The target was cytokinin riboside 5'-monophosphate phosphoribohydrolase from Phycisphaerae.

Target sequence: MKSIGVYCASSQNLEPCFHDAAKVIGRELATKNLSLVYGGGCIGLMGEVATVAAEHGGEVVGVITHKLVAHEQANEKCDELIVVDTMQERRTLMMQRSDGFIVLPGGIGTYEEFFEVLVGRQLGDHTKPIGIVNVDGYFDPLLAMLEHGIERNFMRPALRQLMFIDQCPDAVLDYVASGATDQPSPEDILPMHGTGPSPN

Starting nanobody (VHH), numbered sequentially along the chain: QVQLVESGGGLVQPGRSLRLSCAASGYTLSNQIMAWYRQAPGKQRELVASIRPDGSTYYADSVKGRFTISRDNGKNTVYLQMNSLKPEDTAVYYCNVIFMNYWGQGTQVTVSS

Predicted structure:
């Protein structure tokens, strides 16, 4: 385990608990000698994670698009700042440079990033650990939607094994840093052919 | 520090009833999907029942009509009423906050003549 990708809000002026969680992740990454891989901006929670990690002597790798350099205020203080042409390239490179993933509260871009790494686990494209910091229940509605899909047989129960979710940033980071290796078999995780709600 | 504590398990004869309780501390259950899982020896842990914040419920086919999940948000507690128990209900029963890494240590239910 050398690097962790962090997905989180670019929004500013959030409730203190969201900022506190971002600061904990930034500090703990540096303390554990784990490189931060993130969106490369200075704004919102993503900028806060990067600033705190750097302040504690951590390595910071940013990945940003040409389009977002001005809007997200590209962090020129990164140890490495990689500028790409498209959001797809940004997500791909962040995934490739990361040995595991942490999801902090964020908006639709954070949800896109999260679901991409989750689908990759489901399909067996990677076996990297995924942790969610569920600060103040922020993700509760999204988790309820996933459970709804499992109950209605759109997704298999083994999907619950693909994520580690805790309110405490330290617990999530400890899990991801451990490099969890359990991967459900395709039989357990992919939708069954020819089945509906009845064959339970 | 989140703690879930199950209680109410025991040894009972087939056809009898048990009521399980799960009390939480360090975490408020009222906005969470709460679940009961069970694990029989040598088997995978399986979802038995769940209850959503709006009170809607889900039951595994094997327990429908026999088990009832409920919650008391004032006591931060979730319950499982188990009626018409069968030997195949023998397992360790765990409560859990769905998707969260919060599990109790479990309570043993043994249904045997």
């Amino acid at each position: 385990m050398k690097s962790i990708g962090v997905y989180c809000a670019s929004s500013q002026n959030l409730e203190p608990c969201f900022h506190d969680a971002a600061k904990v992740i930034g500090r703990e990454l540096a303390t554990k000698n784990l490189s931060l891989v993130y969106g490369g901006g200075c704004i919102g929670l993503m900028g806060e994670v990067a600033t705190v990690a750097a302040e504690h002597g951590g390595e910071v790798v940013g990945v940003i698009t040409h389009k977002l350099v001005a809007h997200e205020q590209a962090n020129e203080k990164c140890d490495e700042l990689i500028v790409v042409d498209t959001m797809q390239e940004r997500r791909t490179l962040m995934m490739q440079r990361s040995d595991g993933f942490i999801v902090l509260p964020g908006g639709i871009g954070t949800y896109e990033e999260f679901f991409e790494v989750l689908v990759g686990r489901q399909l067996g494209d990677h076996t990297k650990p995924i942790g969610i910091v569920n600060v103040d229940g922020y993700f509760d509605p999204l988790l309820a939607m996933l459970e709804h899909g499992i109950e209605r047989n759109f997704m298999r129960p083994a999907l619950r094994q693909l994520m580690f979710i805790d309110q405490c940033p330290d617990a999530v980071l400890d899990y991801v840093a451990s490099g969890a290796t359990d991967q459900p078999s395709p039989e357990d995780i992919l939708p069954m052919h020819g089945t509906g709600p009845s064959p339970n | 520090q989140v703690q879930l504590v199950e209680s109410g398990g025991g040894l009972v004869q087939p056809g009898r009833s048990l009521r399980l309780s799960c009390a939480a501390s360090g975490y408020t259950l009222s906005n969470q999907i709460m679940a009961w899982y069970r694990q029989a020896p040598g088997k995978q842990r399986e979802l038995v029942a769940s209850i959503r914040p709006d009170g809607s419920t889900y039951y595994a086919d094997s327990v429908k009509g026999r088990f009832t999940i409920s919650r008391d948000n004032g006591k931060n507690t979730v319950y499982l009423q188990m009626n018409s128990l069968k030997p195949e209900d023998t397992a360790v029963y765990y409560c859990n906050v769905i998707f969260m890494n919060y599990w109790g240590q479990g309570t043993q239910v043994t249904v045997s003549s």

All structures and binding effects described here were computed, not measured.

## Round 1: Positions 58 and 99

The binder substitutions p.Tyr58Asn and p.Phe99Trp boosted predicted affinity and were kept. In CDR3, Phe99 had rested against target Leu143, Leu146, Glu147, Arg160, Met163 and Ile165. Tryptophan retained these contacts, reached Ile150 and Leu159, and hydrogen-bonded to Glu147 and the Leu143 backbone. Its larger ring, which carries an NH donor, probably suited this mostly hydrophobic patch better. In CDR2, Asn58 only grazed target Glu151, where tyrosine had packed; its contribution was not isolated.

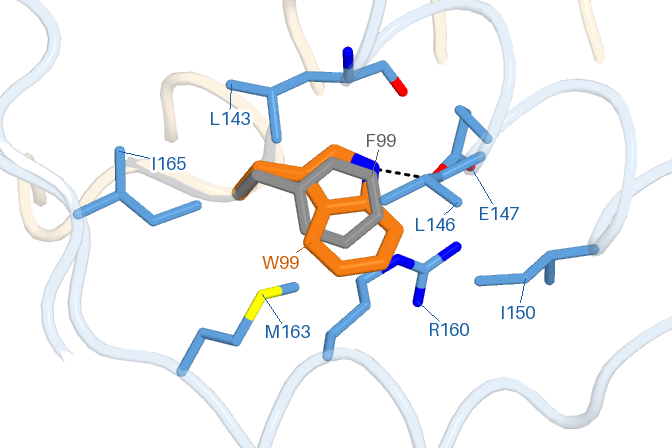
The p.Phe99Trp site, with the old side chain gray, the new one orange and target residues, including Leu143, Glu147 and Ile150, blue. The close-ups each come from a single predicted structure, whose polar contacts are dashed; a bond that most other predictions lack is treated as absent in the text.

## Round 2: Positions 50, 58 and 99

Compared with the best design so far, the binder carrying p.Ser50Thr, p.Asn58Asp and p.Trp99Phe showed a large loss of predicted affinity. Phe99 gave up tryptophan's hydrogen bonds and its reach to target Ile150 and Leu159, while Asp58 put a negative charge near target Glu151. Either could have hurt. Binder Thr50 made only glancing contact.

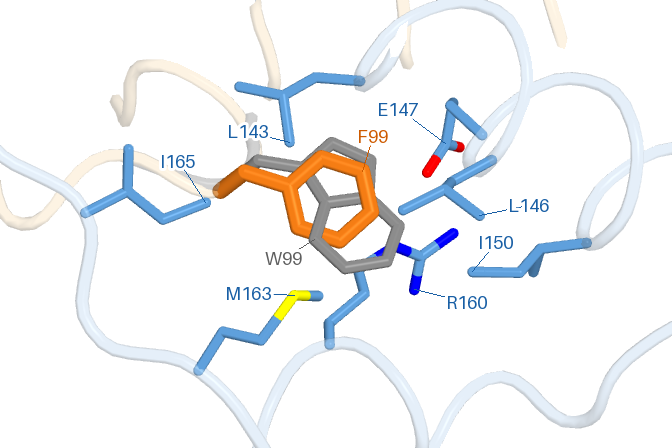
The p.Trp99Phe site among target Leu143, Glu147, Ile150 and Met163.

## Round 3: Positions 27, 98 and 102

Relative to the best design so far, p.Tyr27Val, p.Ile98Val and p.Tyr102Asn made the modelled interaction much weaker. Binder Tyr27 had lain against target Gln167, Ile98 had contacted Glu147 and Arg160, and Tyr102 had hydrogen-bonded to Asp166 and the Gln167 backbone. The shorter replacements may have fallen short of these partners, but the variant could not be placed reliably.

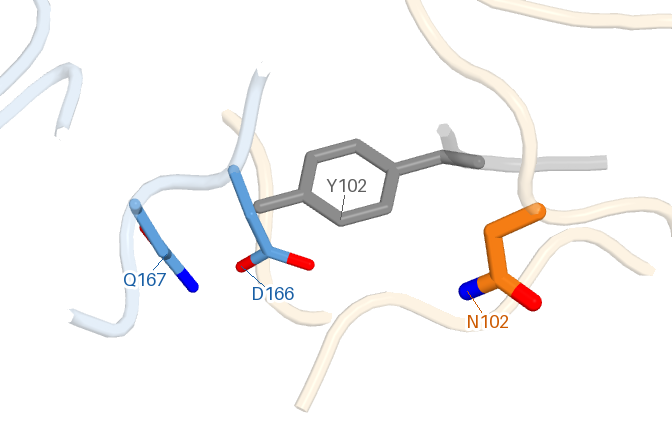
The p.Tyr102Asn site, overlaid on the earlier design's pose, beside target Asp166 and Gln167.

## Round 4: Positions 31, 52 and 53

Together, p.Asn31Gly, p.Arg52Tyr and p.Pro53Gly severely compromised predicted affinity. Binder Arg52 had formed a salt bridge with target Glu151, whereas Asn31 only brushed Asp140 and Pro53 had no lasting contact. Losing the charge pair or loosening the loops with glycines may have mattered, though the new contacts were uncertain.

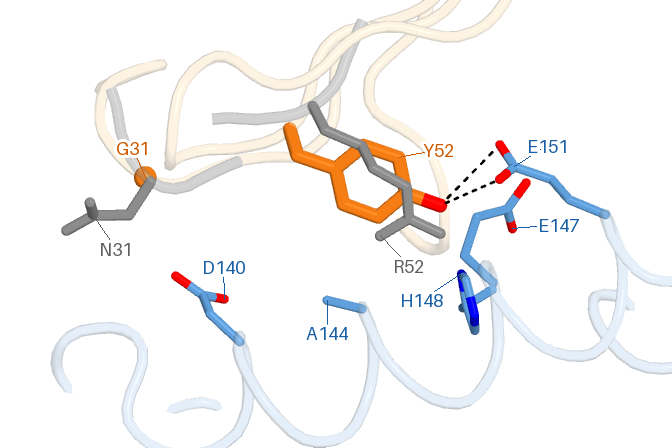
The p.Arg52Tyr and p.Asn31Gly sites with target Asp140, Glu147 and Glu151.

## Round 5: Positions 31, 52 and 99

Compared with the best design so far, the variant with p.Asn31Arg, p.Arg52Leu and p.Trp99Asp showed a steep drop in computed affinity. No dependable pose emerged. Leucine could not preserve the salt bridge to target Glu151, and aspartate offered a small, charged group to the hydrophobic patch that binder Trp99 had covered, probably a costly exchange.

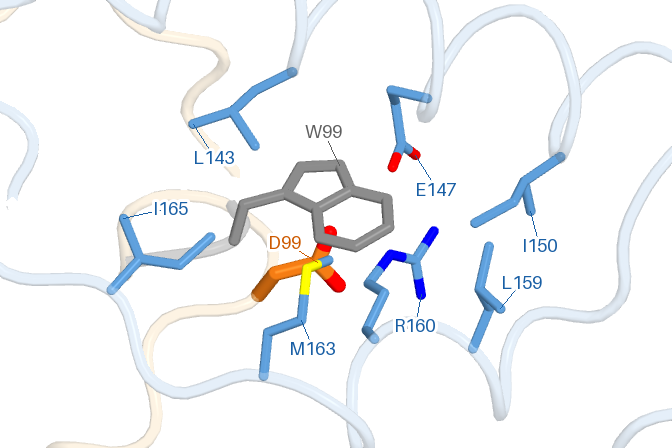
The p.Trp99Asp site, overlaid on the earlier pose, among target Leu143, Glu147, Leu159 and Met163.

## Round 6: Positions 98, 101 and 102

Relative to the best design so far, p.Ile98Phe, p.Asn101Thr and p.Tyr102Phe made predicted binding far weaker. Binder Asn101 had touched target Phe164 and shared a backbone hydrogen bond with Ile165. Branched threonine might have disturbed that pairing, Phe98 added bulk near target Glu147 and Arg160, and Phe102 lacked tyrosine's hydrogen-bonding hydroxyl. Without a trustworthy pose, the cause stayed open.

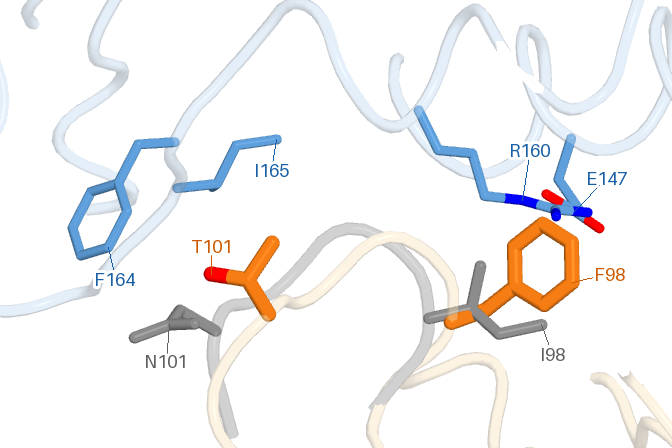
The p.Asn101Thr and p.Ile98Phe sites, overlaid on the earlier pose, with target Glu147, Arg160, Phe164 and Ile165.

## Round 7: Positions 26 and 27

The CDR1 substitutions p.Gly26Pro and p.Tyr27Val compromised predicted affinity, leaving the round 1 design in place. Gly26 had skimmed target Gln167 and Tyr27 had packed against it; neither replacement held a steady contact. The lost packing, or proline's restriction of the backbone, could have been responsible.

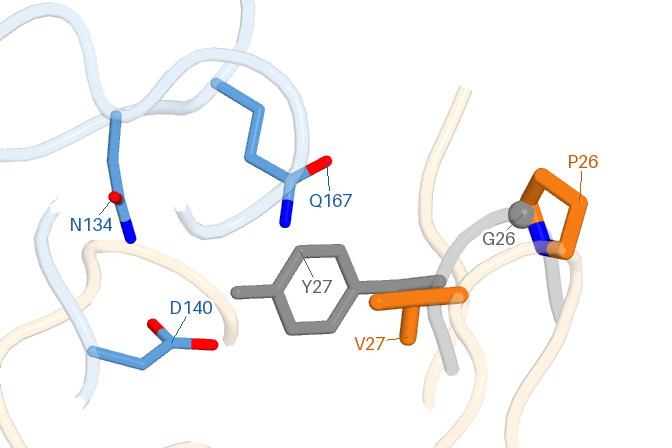
The p.Tyr27Val and p.Gly26Pro sites with target Asn134, Asp140 and Gln167.

## Round 8: Positions 27, 32 and 52

Compared with the best design so far, the binder carrying p.Tyr27Ile, p.Gln32Lys and p.Arg52His showed a gain in predicted affinity, and all three were kept. In CDR1, Lys32 replaced a hydrogen bond to target Asp140 with a salt bridge and packing. His52 exchanged arginine's salt bridge to target Glu151 for a hydrogen bond, and lay against both Glu147 and Glu151.

A better fit to this acidic helix plausibly outweighed the losses: binder Ile27 scarcely reached Gln167, and binder Met100 no longer packed against Asn134.

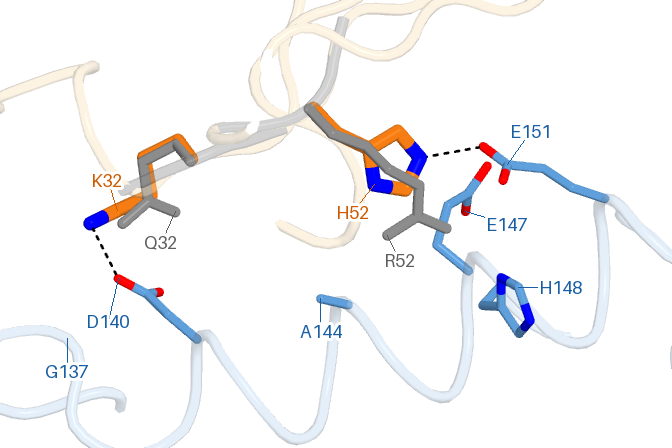
The p.Arg52His and p.Gln32Lys sites with target Asp140, Glu147 and Glu151.

## Round 9: Positions 27, 52 and 99

Relative to the best design so far, the reversions p.Ile27Tyr, p.His52Arg and p.Trp99Phe made the computed interaction much weaker. They removed histidine's packing along the target's acidic helix and tryptophan's hydrogen bond to Glu147, and the resulting pose was unreliable. Retaining binder Lys32 and Asn58 was not enough to compensate.

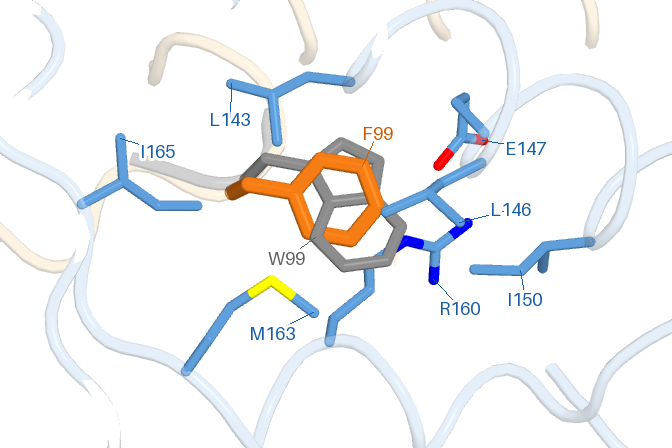
The p.Trp99Phe site with target Leu146, Glu147, Ile150 and Arg160.

## Round 10: Positions 31, 32 and 99

Combining p.Asn31Gly, p.Lys32Arg and p.Trp99Phe sharply reduced predicted affinity. Arg32 preserved the salt bridge to target Asp140, and Gly31 touched that residue as lightly as asparagine had. Phe99 again lost target Ile150, Leu159 and the Glu147 hydrogen bond, making it the likeliest cause, although it was not tested alone.

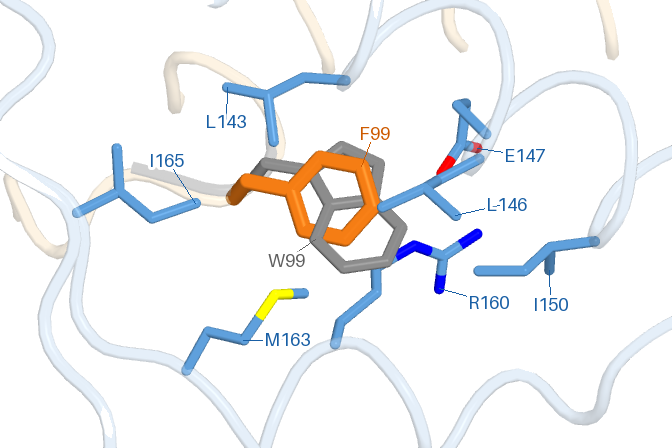
The p.Trp99Phe site beside target Leu143, Glu147, Ile150 and Ile165.

## Round 11: Positions 58, 99 and 101

Compared with the best design so far, the variant with p.Asn58Thr, p.Trp99Asp and p.Asn101Phe showed a large loss of modelled affinity. Binder Asn58 had by then been hydrogen-bonding to target Glu151, and Asn101 had paired with the Ile165 backbone. The new contacts could not be established, but aspartate again seemed a poor match for tryptophan's hydrophobic surroundings.

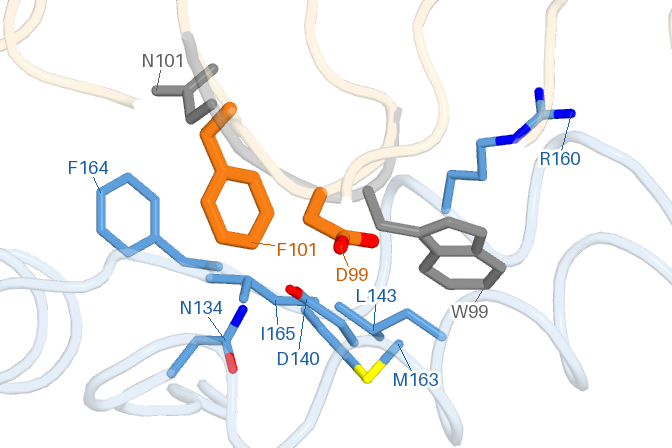
The p.Trp99Asp and p.Asn101Phe sites, overlaid on the earlier pose, with target Leu143, Met163, Phe164 and Ile165.

## Round 12: Positions 53, 98 and 100

Relative to the best design so far, p.Pro53Gly, p.Ile98Lys and p.Met100Phe made the predicted interaction stronger and were carried forward. Lys98 kept isoleucine's packing against target Glu147 and added a salt bridge, despite lying near the target's positive Arg160. Phe100 retained methionine's contacts with target Ile165 and Asp166 and extended to Asn134 and Leu143. Position 53 had no steady contact either way.

Charge pairing and the broader ring probably offset the packing lost by binder Ile33, Asn58 and Trp99 against target Ala144, Glu151 and Leu159, respectively. Binder Asn31 also settled against Asp140.

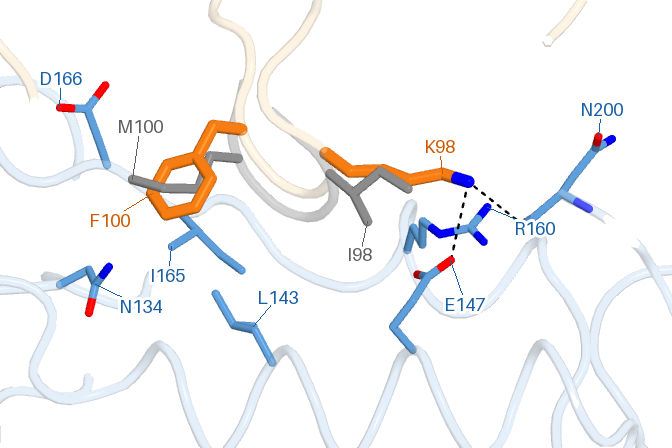
The p.Met100Phe and p.Ile98Lys sites with target Asn134, Leu143, Glu147 and Arg160.

## Round 13: Positions 50, 100 and 102

The substitutions p.Ser50Tyr, p.Phe100Val and p.Tyr102Phe greatly compromised predicted affinity. With no credible pose, explanations were tentative. Valine was probably too small to span target Asn134, Leu143 and Ile165; Phe102 lacked a hydroxyl to offer Asp166 or Gln167; and Tyr50 added bulk where serine had just reached target Glu151.

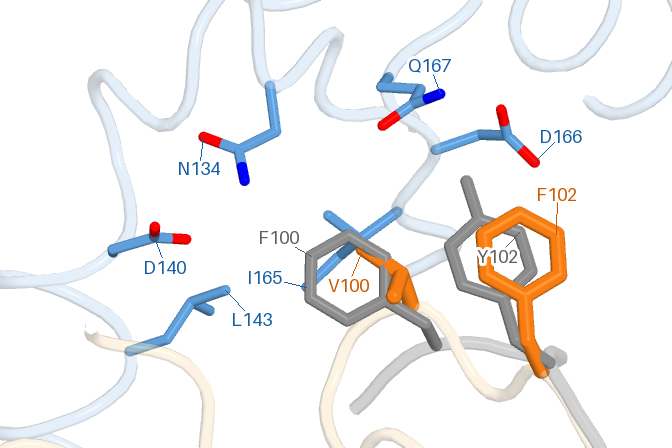
The p.Phe100Val and p.Tyr102Phe sites, overlaid on the earlier pose, with target Leu143, Ile165, Asp166 and Gln167.

## Round 14: Positions 33, 98 and 102

Compared with the best design so far, the binder carrying p.Ile33Phe, p.Lys98Arg and p.Tyr102Asn showed a major loss of expected affinity. Binder Ile33 and Lys98 had both pressed against target Glu147, so larger residues may have crowded it, even with the positive charge preserved. Asn102 may also have missed tyrosine's hydrogen-bond partners. The pose was too uncertain to tell.

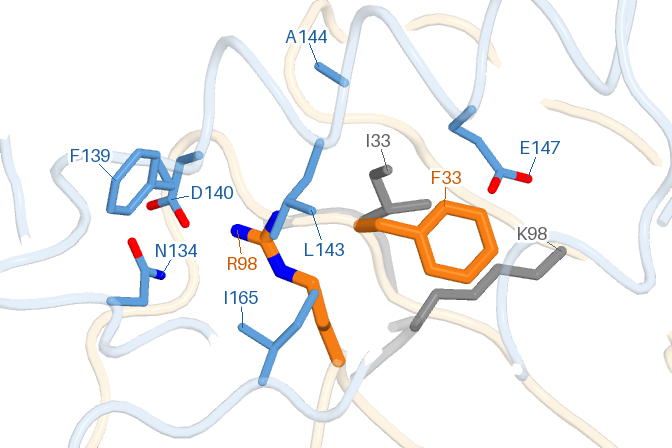
The p.Lys98Arg and p.Ile33Phe sites, overlaid on the earlier pose, with target Asp140, Leu143, Ala144 and Glu147.

## Round 15: Positions 27, 58 and 100

Relative to the best design so far, the reversions p.Ile27Tyr, p.Asn58Tyr and p.Phe100Met made modelled binding far weaker. Tyr58 lost the hydrogen bond to target Glu151, and Met100 lost Leu143 and Asp166. Tyr27 regained packing against target Gln167, but binder Gly26 lost its backbone hydrogen bond there, and Asn31 its packing against Asp140. These losses apparently outweighed added packing by binder Ile33, Lys98 and Trp99.

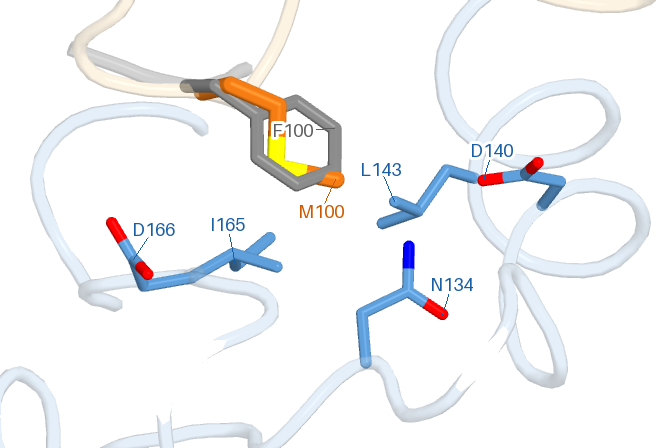
The p.Phe100Met site with target Asn134, Leu143, Ile165 and Asp166.

## Round 16: Positions 30, 98 and 100

Together, p.Ser30Gly, p.Lys98Gly and p.Phe100Leu severely compromised computed affinity. Binder Ser30 had only brushed target Asp140, so removing the salt bridge to Glu147 and the aromatic ring beside Ile165 seemed likelier causes. No reliable pose was available to confirm this.

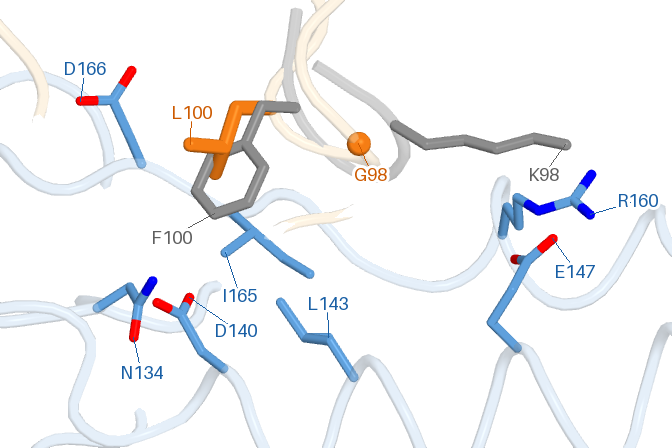
The p.Phe100Leu and p.Lys98Gly sites, overlaid on the earlier pose, with target Leu143, Glu147, Ile165 and Asp166.

## The resulting design and what the predictions favored

The round 12 design was the best overall, with a confidently modelled interface and far better predicted binding than the start. It carried p.Tyr27Ile, p.Gln32Lys, p.Arg52His, p.Pro53Gly, p.Tyr58Asn, p.Ile98Lys, p.Phe99Trp and p.Met100Phe.

Final sequence: QVQLVESGGGLVQPGRSLRLSCAASGITLSNKIMAWYRQAPGKQRELVASIHGDGSTNYADSVKGRFTISRDNGKNTVYLQMNSLKPEDTAVYYCNVKWFNYWGQGTQVTVSS

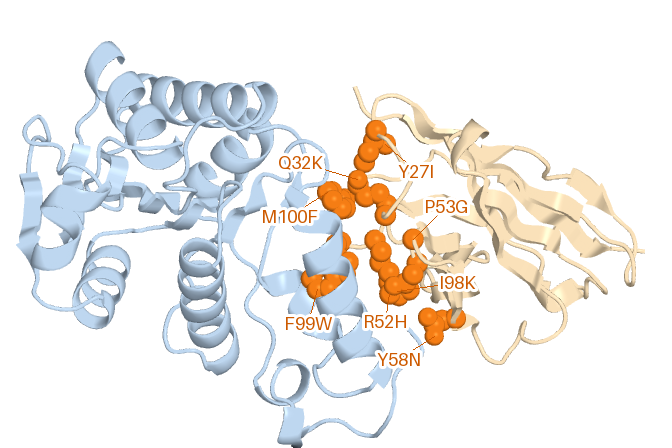
The whole final complex, with the target pale blue, the binder pale orange and side chains differing from the start as orange spheres.

Because substitutions always came in groups, preferences at single positions remained inferences. In the binder's CDR3, the predictions favored large aromatics: Trp99 to cover the target patch around Leu143, Ile150 and Met163 while hydrogen-bonding to Glu147, Phe100 beside Asn134 and Ile165, and Tyr102 to hydrogen-bond with Asp166 and Gln167. Along the target's acidic helix, they favored positive or hydrogen-bonding binder residues: Lys32 opposite Asp140, Lys98 opposite Glu147, and His52 and Asn58 opposite Glu151.

The predictions disfavored combinations that shrank binder Trp99, made position 100 aliphatic, replaced Tyr102 or Asn101, or put aspartate at 58 or 99.